Q: The target is a DUF192 domain-containing protein from an unclassified Sphingobium: MEVALTERQQEQGLMFRKSLAPEGGMLFPMDPPRTASFWMKNTLIPLDMLFIHTDGSIAFLKANAAPYSREPVSAGIPVAAVLELRGGRAAELGIGEGDHVQWGDCTASAPASPLNFCPG

The starting binder is a nanobody, numbered sequentially along its chain: QVQLQESGGGLVQPGGSLRLSCAASGFTSSSDGFRWYRQAPGEEREFVAFIYSAVGLLNYADSVKGRFTISRDNGKNTLYLQMNSLKPEDTAVYFCVAIRTGSNQSWGQGTQVTVSS

Predicted structure:
């Protein structure tokens, strides 16, 4: 799993990848949270796009986004992150809209970090 | 194939804590998702917690959020469920499950947790 922290990394995303391993994908942290817009430009394989609200819920899931599509994909609200997985992977994992998620170090005193996401 | 064995269950007072372990033998990878489920007598199996190690993605049932913590030991094939502030309604057999690629699942045998005075 890759993390796109810089603007350049987020612009590149998973472009030109011919395949992803089952564990492959990319996390796009938004610090500060923002209304993110993603597309499948130069993206060769289907992806699931999970838009994660600041409260930890998956606000919007675009399953199996079409390769090469230039149609913008957005949750329409500020999000804390976007997670891109291999197309169909969200269904395999049983993850969907309304589920609550977190990652990283979520101890009570953990500082804000793009590597930590501790809603609630 | 992965084999799962739960441990750490037992009898505990309301408000108490337990730490369940799930030892995985055989091959595991970062592509595996892991879940805890529970089942009380006469009830349907209930989702408790989920971890997807590839990104450290976690999810919890509303009934346990804030009280239970799922984790995985890096470099070891062990999944944990830390259960705090236990209530009588947490009484159940707890199962760990490995979710493989292609919708494959491997289940443990379960460990009993009983919350009673």
């Amino acid at each position: 799993m890759e993390v796109a922290l810089t603007e350049r990394q987020q612009e590149q995303g998973l472009m030109f990848r011919k395949s992803l391993a089952p564990e492959g994908g990319m996390l796009f942290p938004m610090d500060p949270p923002r209304t993110a817009s993603f597309w499948m430009k130069n993206t060769l394989i289907p992806l699931d796009m999970l838009f994660i609200h600041t409260d930890g819920s998956i606000a919007f899931l675009k399953a199996n986004a079409a390769p090469y599509s230039r149609e913008p994909v957005s949750a329409g609200i500020p999000v804390a992150a976007v997670l891109e997985l291999r197309g169909g992977r969200a269904a395999e994992l049983g993850i969907g809209e309304g589920d609550h998620v977190q990652w990283g170090d979520c101890t009570a005193s953990a500082p804000a970090s793009p590597l930590n996401f501790c809603p609630g | 194939q992965v084999q799962l064995q739960e441990s750490g269950g037992g009898l505990v007072q309301p408000g108490g804590s337990l730490r369940l372990s799930c030892a995985a033998s055989g091959f595991t990878s970062s592509s595996d998702g892991f879940r805890w489920y529970r089942q009380a007598p006469g009830e349907e199996r209930e989702f408790v917690a989920f971890i997807y190690s590839a990104v450290g993605l976690l999810n919890y049932a509303d009934s346990v959020k804030g009280r239970f913590t799922i984790s995985r030991d890096n470099g070891k094939n062990t999944l944990y469920l830390q259960m705090n502030s236990l209530k009588p309604e947490d009484t159940a057999v707890y199962f760990c499950v490995a979710i493989r690629t292609g919708s494959n699942q491997s289940w443990g045998q379960g460990t009993q947790v009983t919350v009673s005075s």

Where do they meet?

A: The nanobody covers a target helix spanning R89 to L93, strands carrying L83 and H100 to Q102, and a loop bearing P22 and E23. Every structure and outcome here is computed, not measured.

Q: Trial 1 edits the binder with F50I and T101G. F50 rests on target L93 and I95; T101 grazes target P22, R89 and E92. How does the interaction change?

A: It is predicted to weaken, with no reliable pose to explain why. Lost aromatic bulk or a looser CDR3 could be responsible.

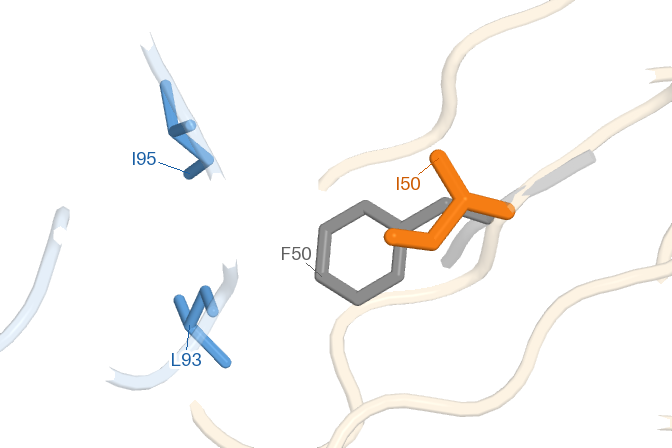
F50I beside target L93 and I95, with the old side chain gray, the new one orange and target residues blue. Here and below, any dashes link polar atoms that lie close in one sampled model; the text counts only contacts that most of the models share.

Q: Trial 2 makes S30A and V55T. S30 brushes target E23; V55 lies against target M1 and L83. Is binding improved?

A: No, a regression is predicted. The pose is uncertain, but threonine's hydroxyl may suit that greasy patch poorly.

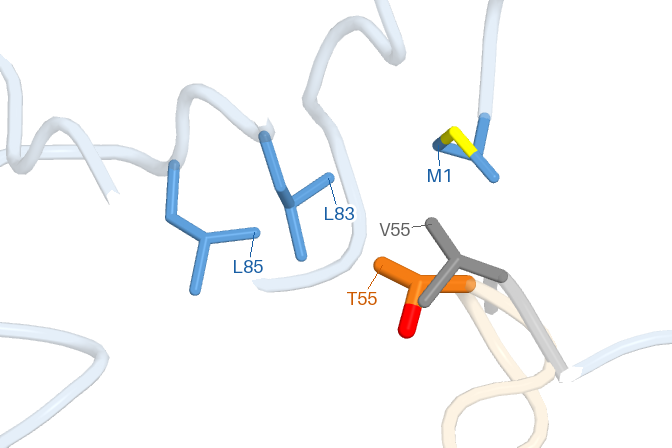
V55T with target M1, L83 and L85.

Q: Trial 3 changes the same valine with V55Q and adds R100K, where arginine skims target R89. How would you classify it?

A: Affinity-reducing, by prediction, again without a dependable pose. Polarity at 55 is a shared suspect, though neither trial isolates it.

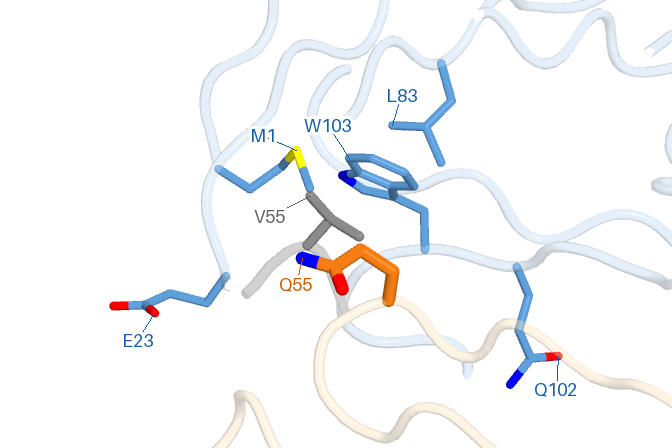
V55Q with target M1, L83 and W103.

Q: Trial 4 combines L57I, L58W and I99R. L57 touches target V101, L58 pairs backbones with target Q102, and I99 grazes target E92 and L93. What happens to the interaction?

A: It is predicted to be greatly enhanced, and this becomes the parent sequence. CDR2 shifts along the target strand: W58 pairs backbones with target H100, G56 with target Q102, and N59 hydrogen-bonds to target D99. I57 adds contact with target I95. R99 lies along target L93 and hydrogen-bonds to the target's E92 backbone. Its positive charge plausibly suits the exposed carbonyls at the helix's end.

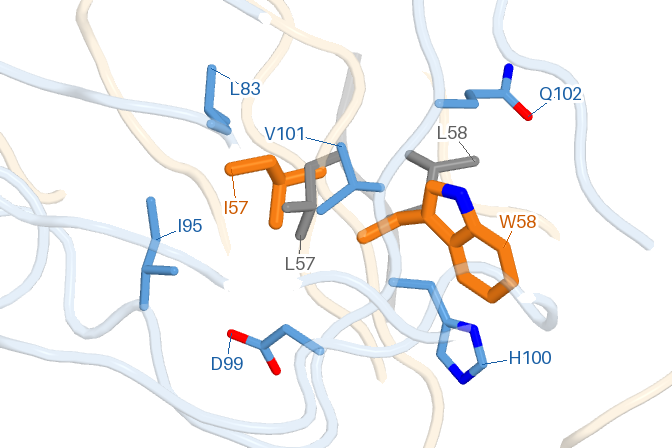
L57I and L58W near target I95 and H100 to Q102, with the old binder laid onto the new pose.

Q: Trial 5 makes T101N and G102P. T101 now hydrogen-bonds to target R89; G102 just reaches target E92. Is this an improvement?

A: Yes, predicted binding improves, and both edits are kept. Both new residues contact target E92, while R100's backbone bonds to target R89. Proline may steady CDR3.

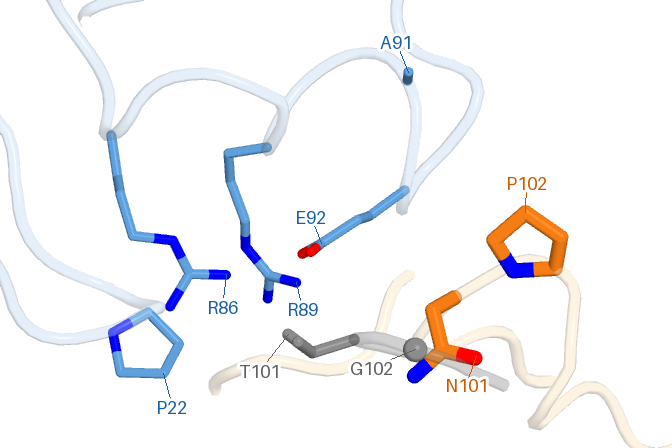
T101N and G102P with target R89 and E92.

Q: Trial 6 makes W58L and R99I. W58 touches target H100 and Q102; R99 contacts target L93 and bonds to the target backbone at A91 and E92. Which class is this?

A: Strongly affinity-reducing, as modelled. L58 preserves the backbone pairing, but I99 cannot make arginine's hydrogen bonds. That seems the likelier cost, though losing tryptophan may contribute.

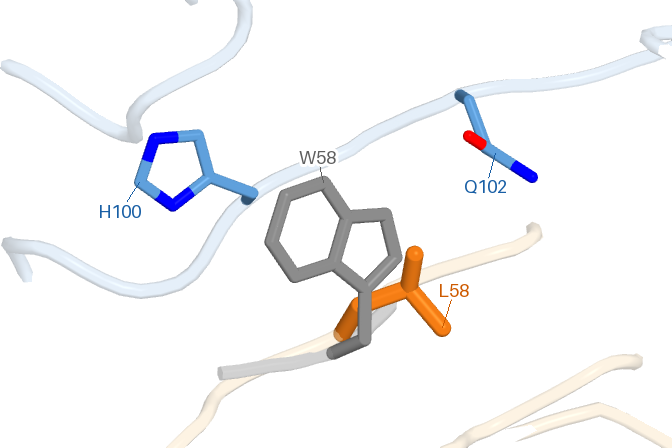
W58L with target H100 and Q102.

Q: Trial 7 pairs V55L with R99G. V55 touches target M1, L83 and W103; R99 holds the target helix. How is the interaction altered?

A: It is predicted to diminish sharply. L55 meets target M1 and L85, but G99 makes no lasting contact, and R100's bond to target R89 disappears. CDR3 has probably lost its anchor.

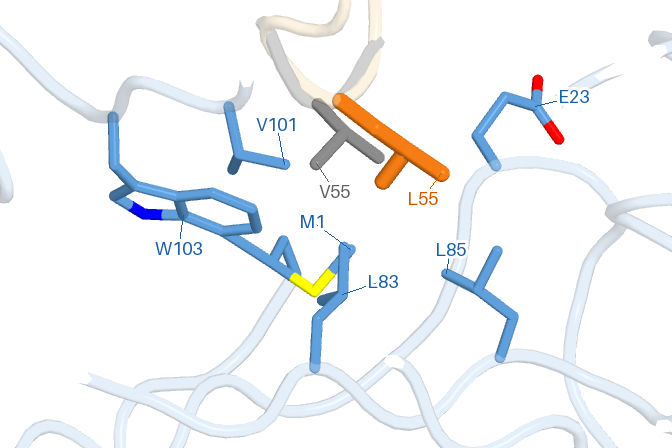
V55L with target M1, L83, L85 and W103.

Q: Trial 8 replaces that arginine with R99Y and adds N101S, where asparagine touches target E92. Does binding improve?

A: No, a large regression is predicted. S101 gains a backbone bond with target E92, while Y99 merely leans on target L93. Packing apparently cannot replace arginine's hydrogen bonds.

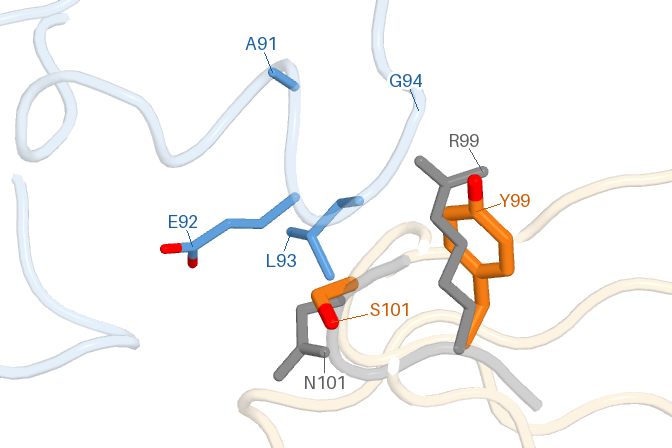
R99Y and N101S with target A91 to G94.

Q: Trial 9 makes G56R and R100Y. The old residues bond through their backbones to target Q102 and R89, respectively. What is the classification?

A: About neutral for predicted affinity, so the parent sequence stays. Both bonds survive, presumably because they need no particular side chain. Added contacts with target Q102, P22 and R89 bring no net gain.

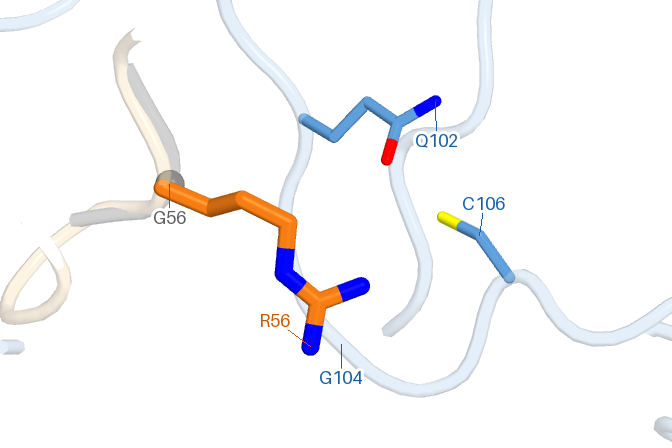
G56R with target Q102, G104 and C106.

Q: Trial 10 makes G56S, at the backbone link to target Q102, and R99Y, at the target helix. How does the interaction respond?

A: It is greatly diminished in the prediction. S56 keeps its link; Y99 touches target E92 and L93 without hydrogen bonding, again implicating the lost arginine.

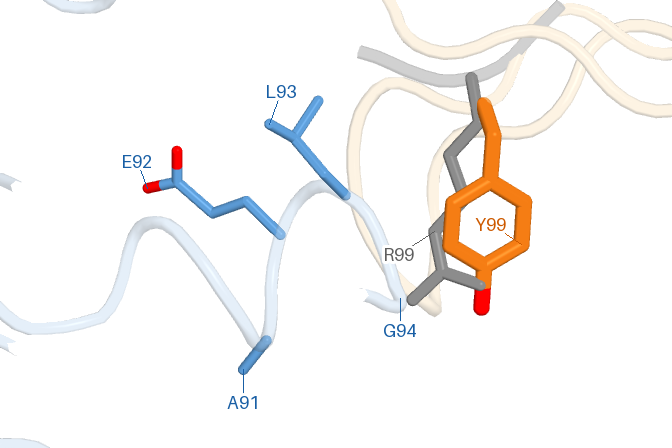
R99Y with target A91 to G94.

Q: Trial 11 makes I57N and R99F. I57 rests on target I95, and R99 bonds to the helix. Is that an improvement?

A: No, predicted binding is far worse, with no trustworthy pose. Phenylalanine cannot donate arginine's hydrogen bonds, and asparagine probably suits a hydrophobic neighbor poorly.

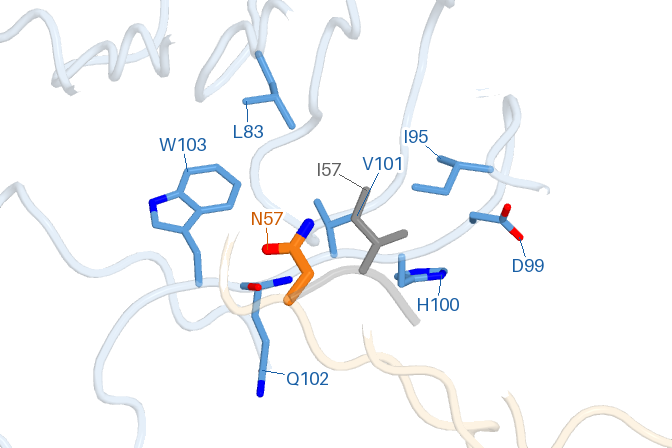
I57N with target L83, I95 and V101.

Q: Trial 12 makes S31A and S53D. S31's backbone bonds to target R89; S53 has no consistent target partner. How does it classify?

A: Affinity-enhancing, by prediction, and both edits join the parent sequence. A31 keeps the bond, D53 still lacks a partner, and S30 settles against target E23. These contacts do not clearly explain the gain.

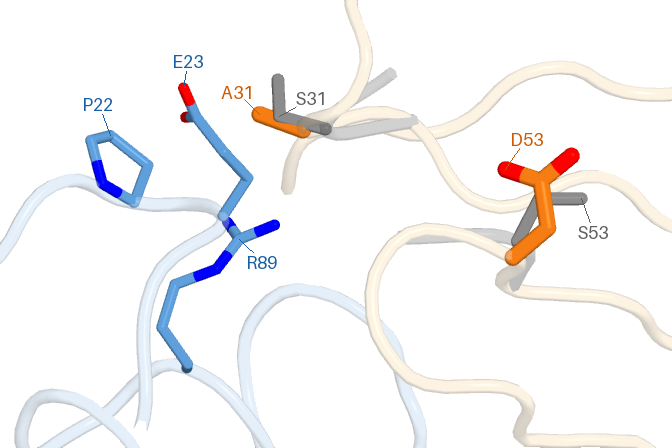
S31A and S53D with target P22, E23 and R89.

Q: Trial 13 makes G33V and R100H. G33 grazes target L93; R100's backbone bonds to target R89. How does the interaction change?

A: It is predicted to be essentially unaltered, so neither edit is kept. V33 meets target L93, and H100 retains the bond while touching target P22. Extra contact here seems to matter little.

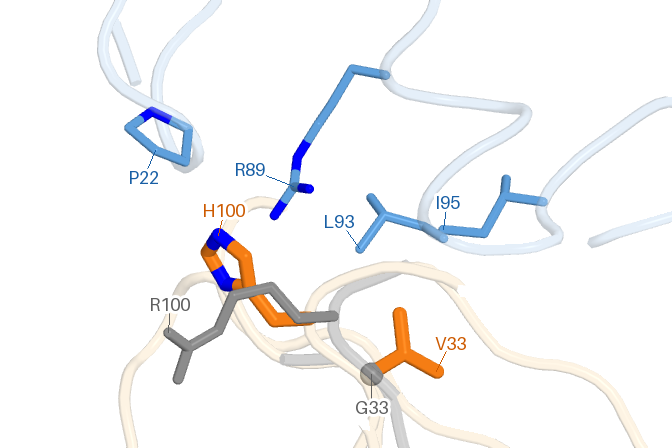
G33V and R100H with target P22, R89 and L93.

Q: Trial 14 combines N59Y, R99F and N101S. N59 bonds to target D99, R99 bonds to the helix, and N101 touches target E92. Is binding better?

A: No, it is predicted to be much worse. Y59 touches target G98 and D99, F99 touches target L93, and S101 keeps its neighbor. Lost hydrogen bonds at binder positions 59 and 99 are the likely cost.

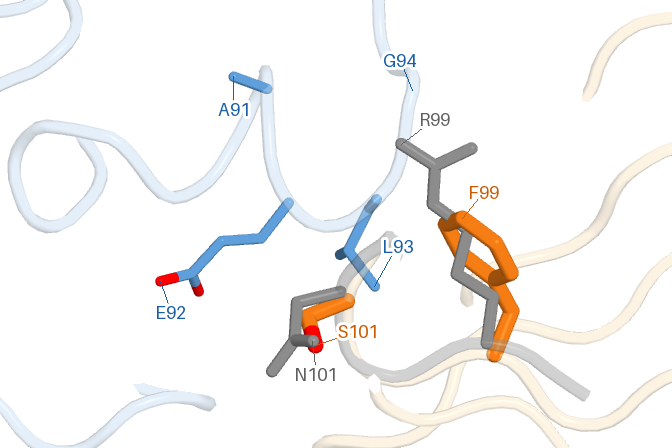
R99F and N101S with target A91 to G94.

Q: Trial 15 makes A31S, I57L and N101D, at residues contacting target R89, I95 and E92, respectively. Which class applies?

A: Affinity-reducing, as computed. Those contacts persist, and others appear with target P22 and V101. D101 may repel the acidic target E92, although the two reversions could also matter.

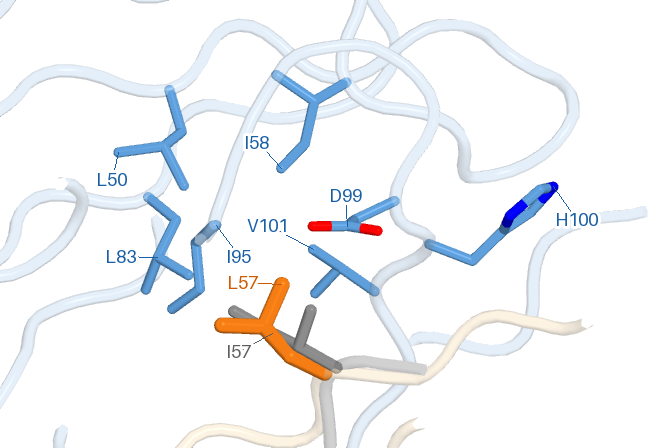
I57L with target L83, I95 and V101.

Q: Trial 16 makes Y52F and R100T. Y52 lies against target L93; R100's backbone bonds to target R89. What becomes of the interaction?

A: It is predicted to weaken greatly. Both contacts survive and F52 also reaches target I95, so the cause is unclear. Position 100 tolerates other replacements, which casts suspicion on losing tyrosine's hydroxyl, but branched threonine could instead strain CDR3.

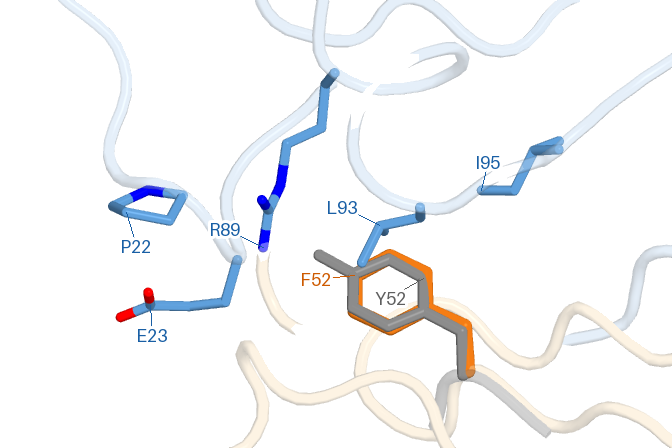
Y52F with target P22, R89, L93 and I95.

Q: Trial 17 makes Y52V, beside target L93, and R99Y, where arginine bonds to target A91 and E92. Does binding improve?

A: No, a large regression is predicted. Both new residues touch target L93, and binder D32 gains a salt bridge with target R89. That apparently cannot offset lost hydrogen bonds from binder positions 99, 31 and 35.

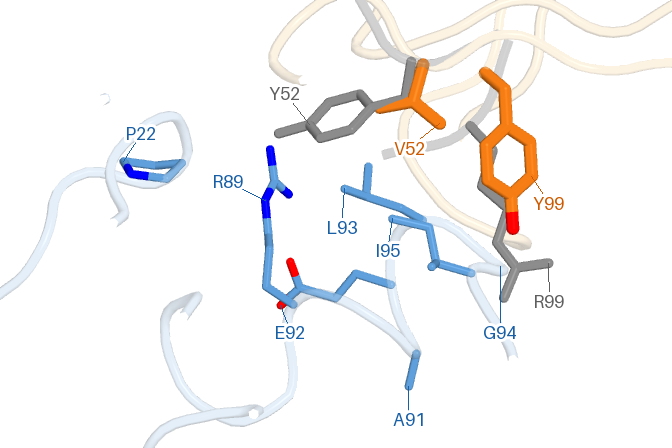
Y52V and R99Y with target R89, A91, E92 and L93.

Q: Trial 18 makes S30D and F50L. S30 touches target E23, and F50 touches target I95. How would you classify it?

A: Affinity-enhancing, by prediction, and both edits are kept. Their contacts persist, while Y52 gains hydrogen bonds to target R89 and the target's P22 backbone. The smaller leucine may let its neighbors settle, but neither edit is isolated, and aspartate beside target E23 offers no obvious advantage.

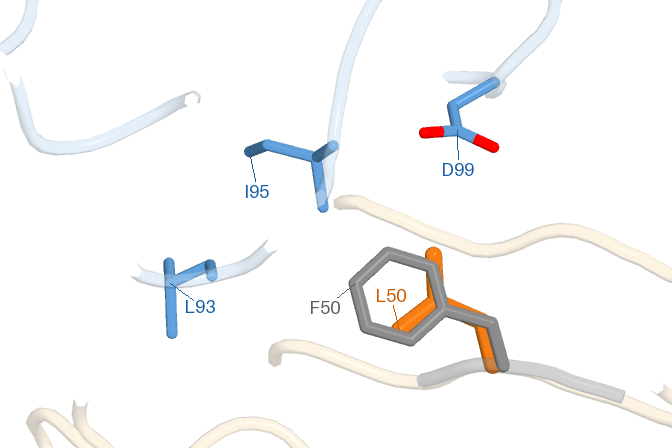
F50L with target L93, I95 and D99.

Q: Which design is best overall?

A: The one carrying S30D, S31A, F50L, S53D, L57I, L58W, I99R, T101N and G102P. Its interface is confidently modelled, and its predicted binding far exceeds the starting design's: QVQLQESGGGLVQPGGSLRLSCAASGFTSDADGFRWYRQAPGEEREFVALIYDAVGIWNYADSVKGRFTISRDNGKNTLYLQMNSLKPEDTAVYFCVARRNPSNQSWGQGTQVTVSS

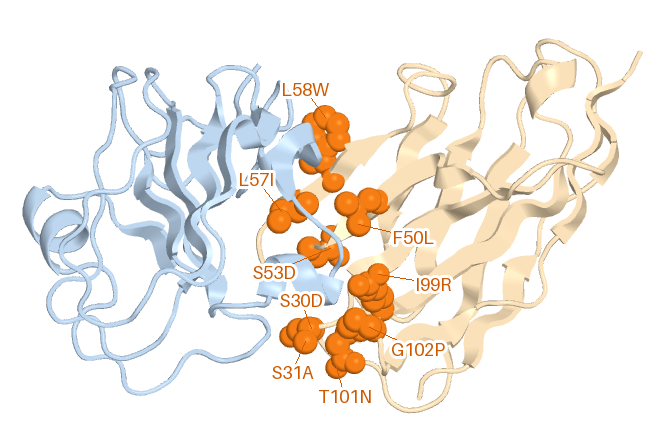
The final complex, with the target pale blue, the binder pale orange and changed side chains as orange spheres.

Q: What does this target want from a binder?

A: The predictions most consistently favor arginine at binder position 99, bonding alongside R35 to the backbone at the end of the target helix. Every variant replacing R99 fares far worse, though each carries other edits too.

In CDR2 they favor hydrophobic L50 and I57 against target I95, valine at 55 against target M1 and L83, and tyrosine at 52, which offers both packing and hydrogen bonds. G56 and W58 pair with the target strand, and N59 bonds to target D99. In CDR3 they favor uncharged N101 and P102 beside target E92. Positions 56 and 100 work through their backbones and appear to tolerate some variety.

With less certainty, because the edits come in combinations, the predictions argue against polar residues at 55 or 57, an acid at 101, and giving up tyrosine at 52.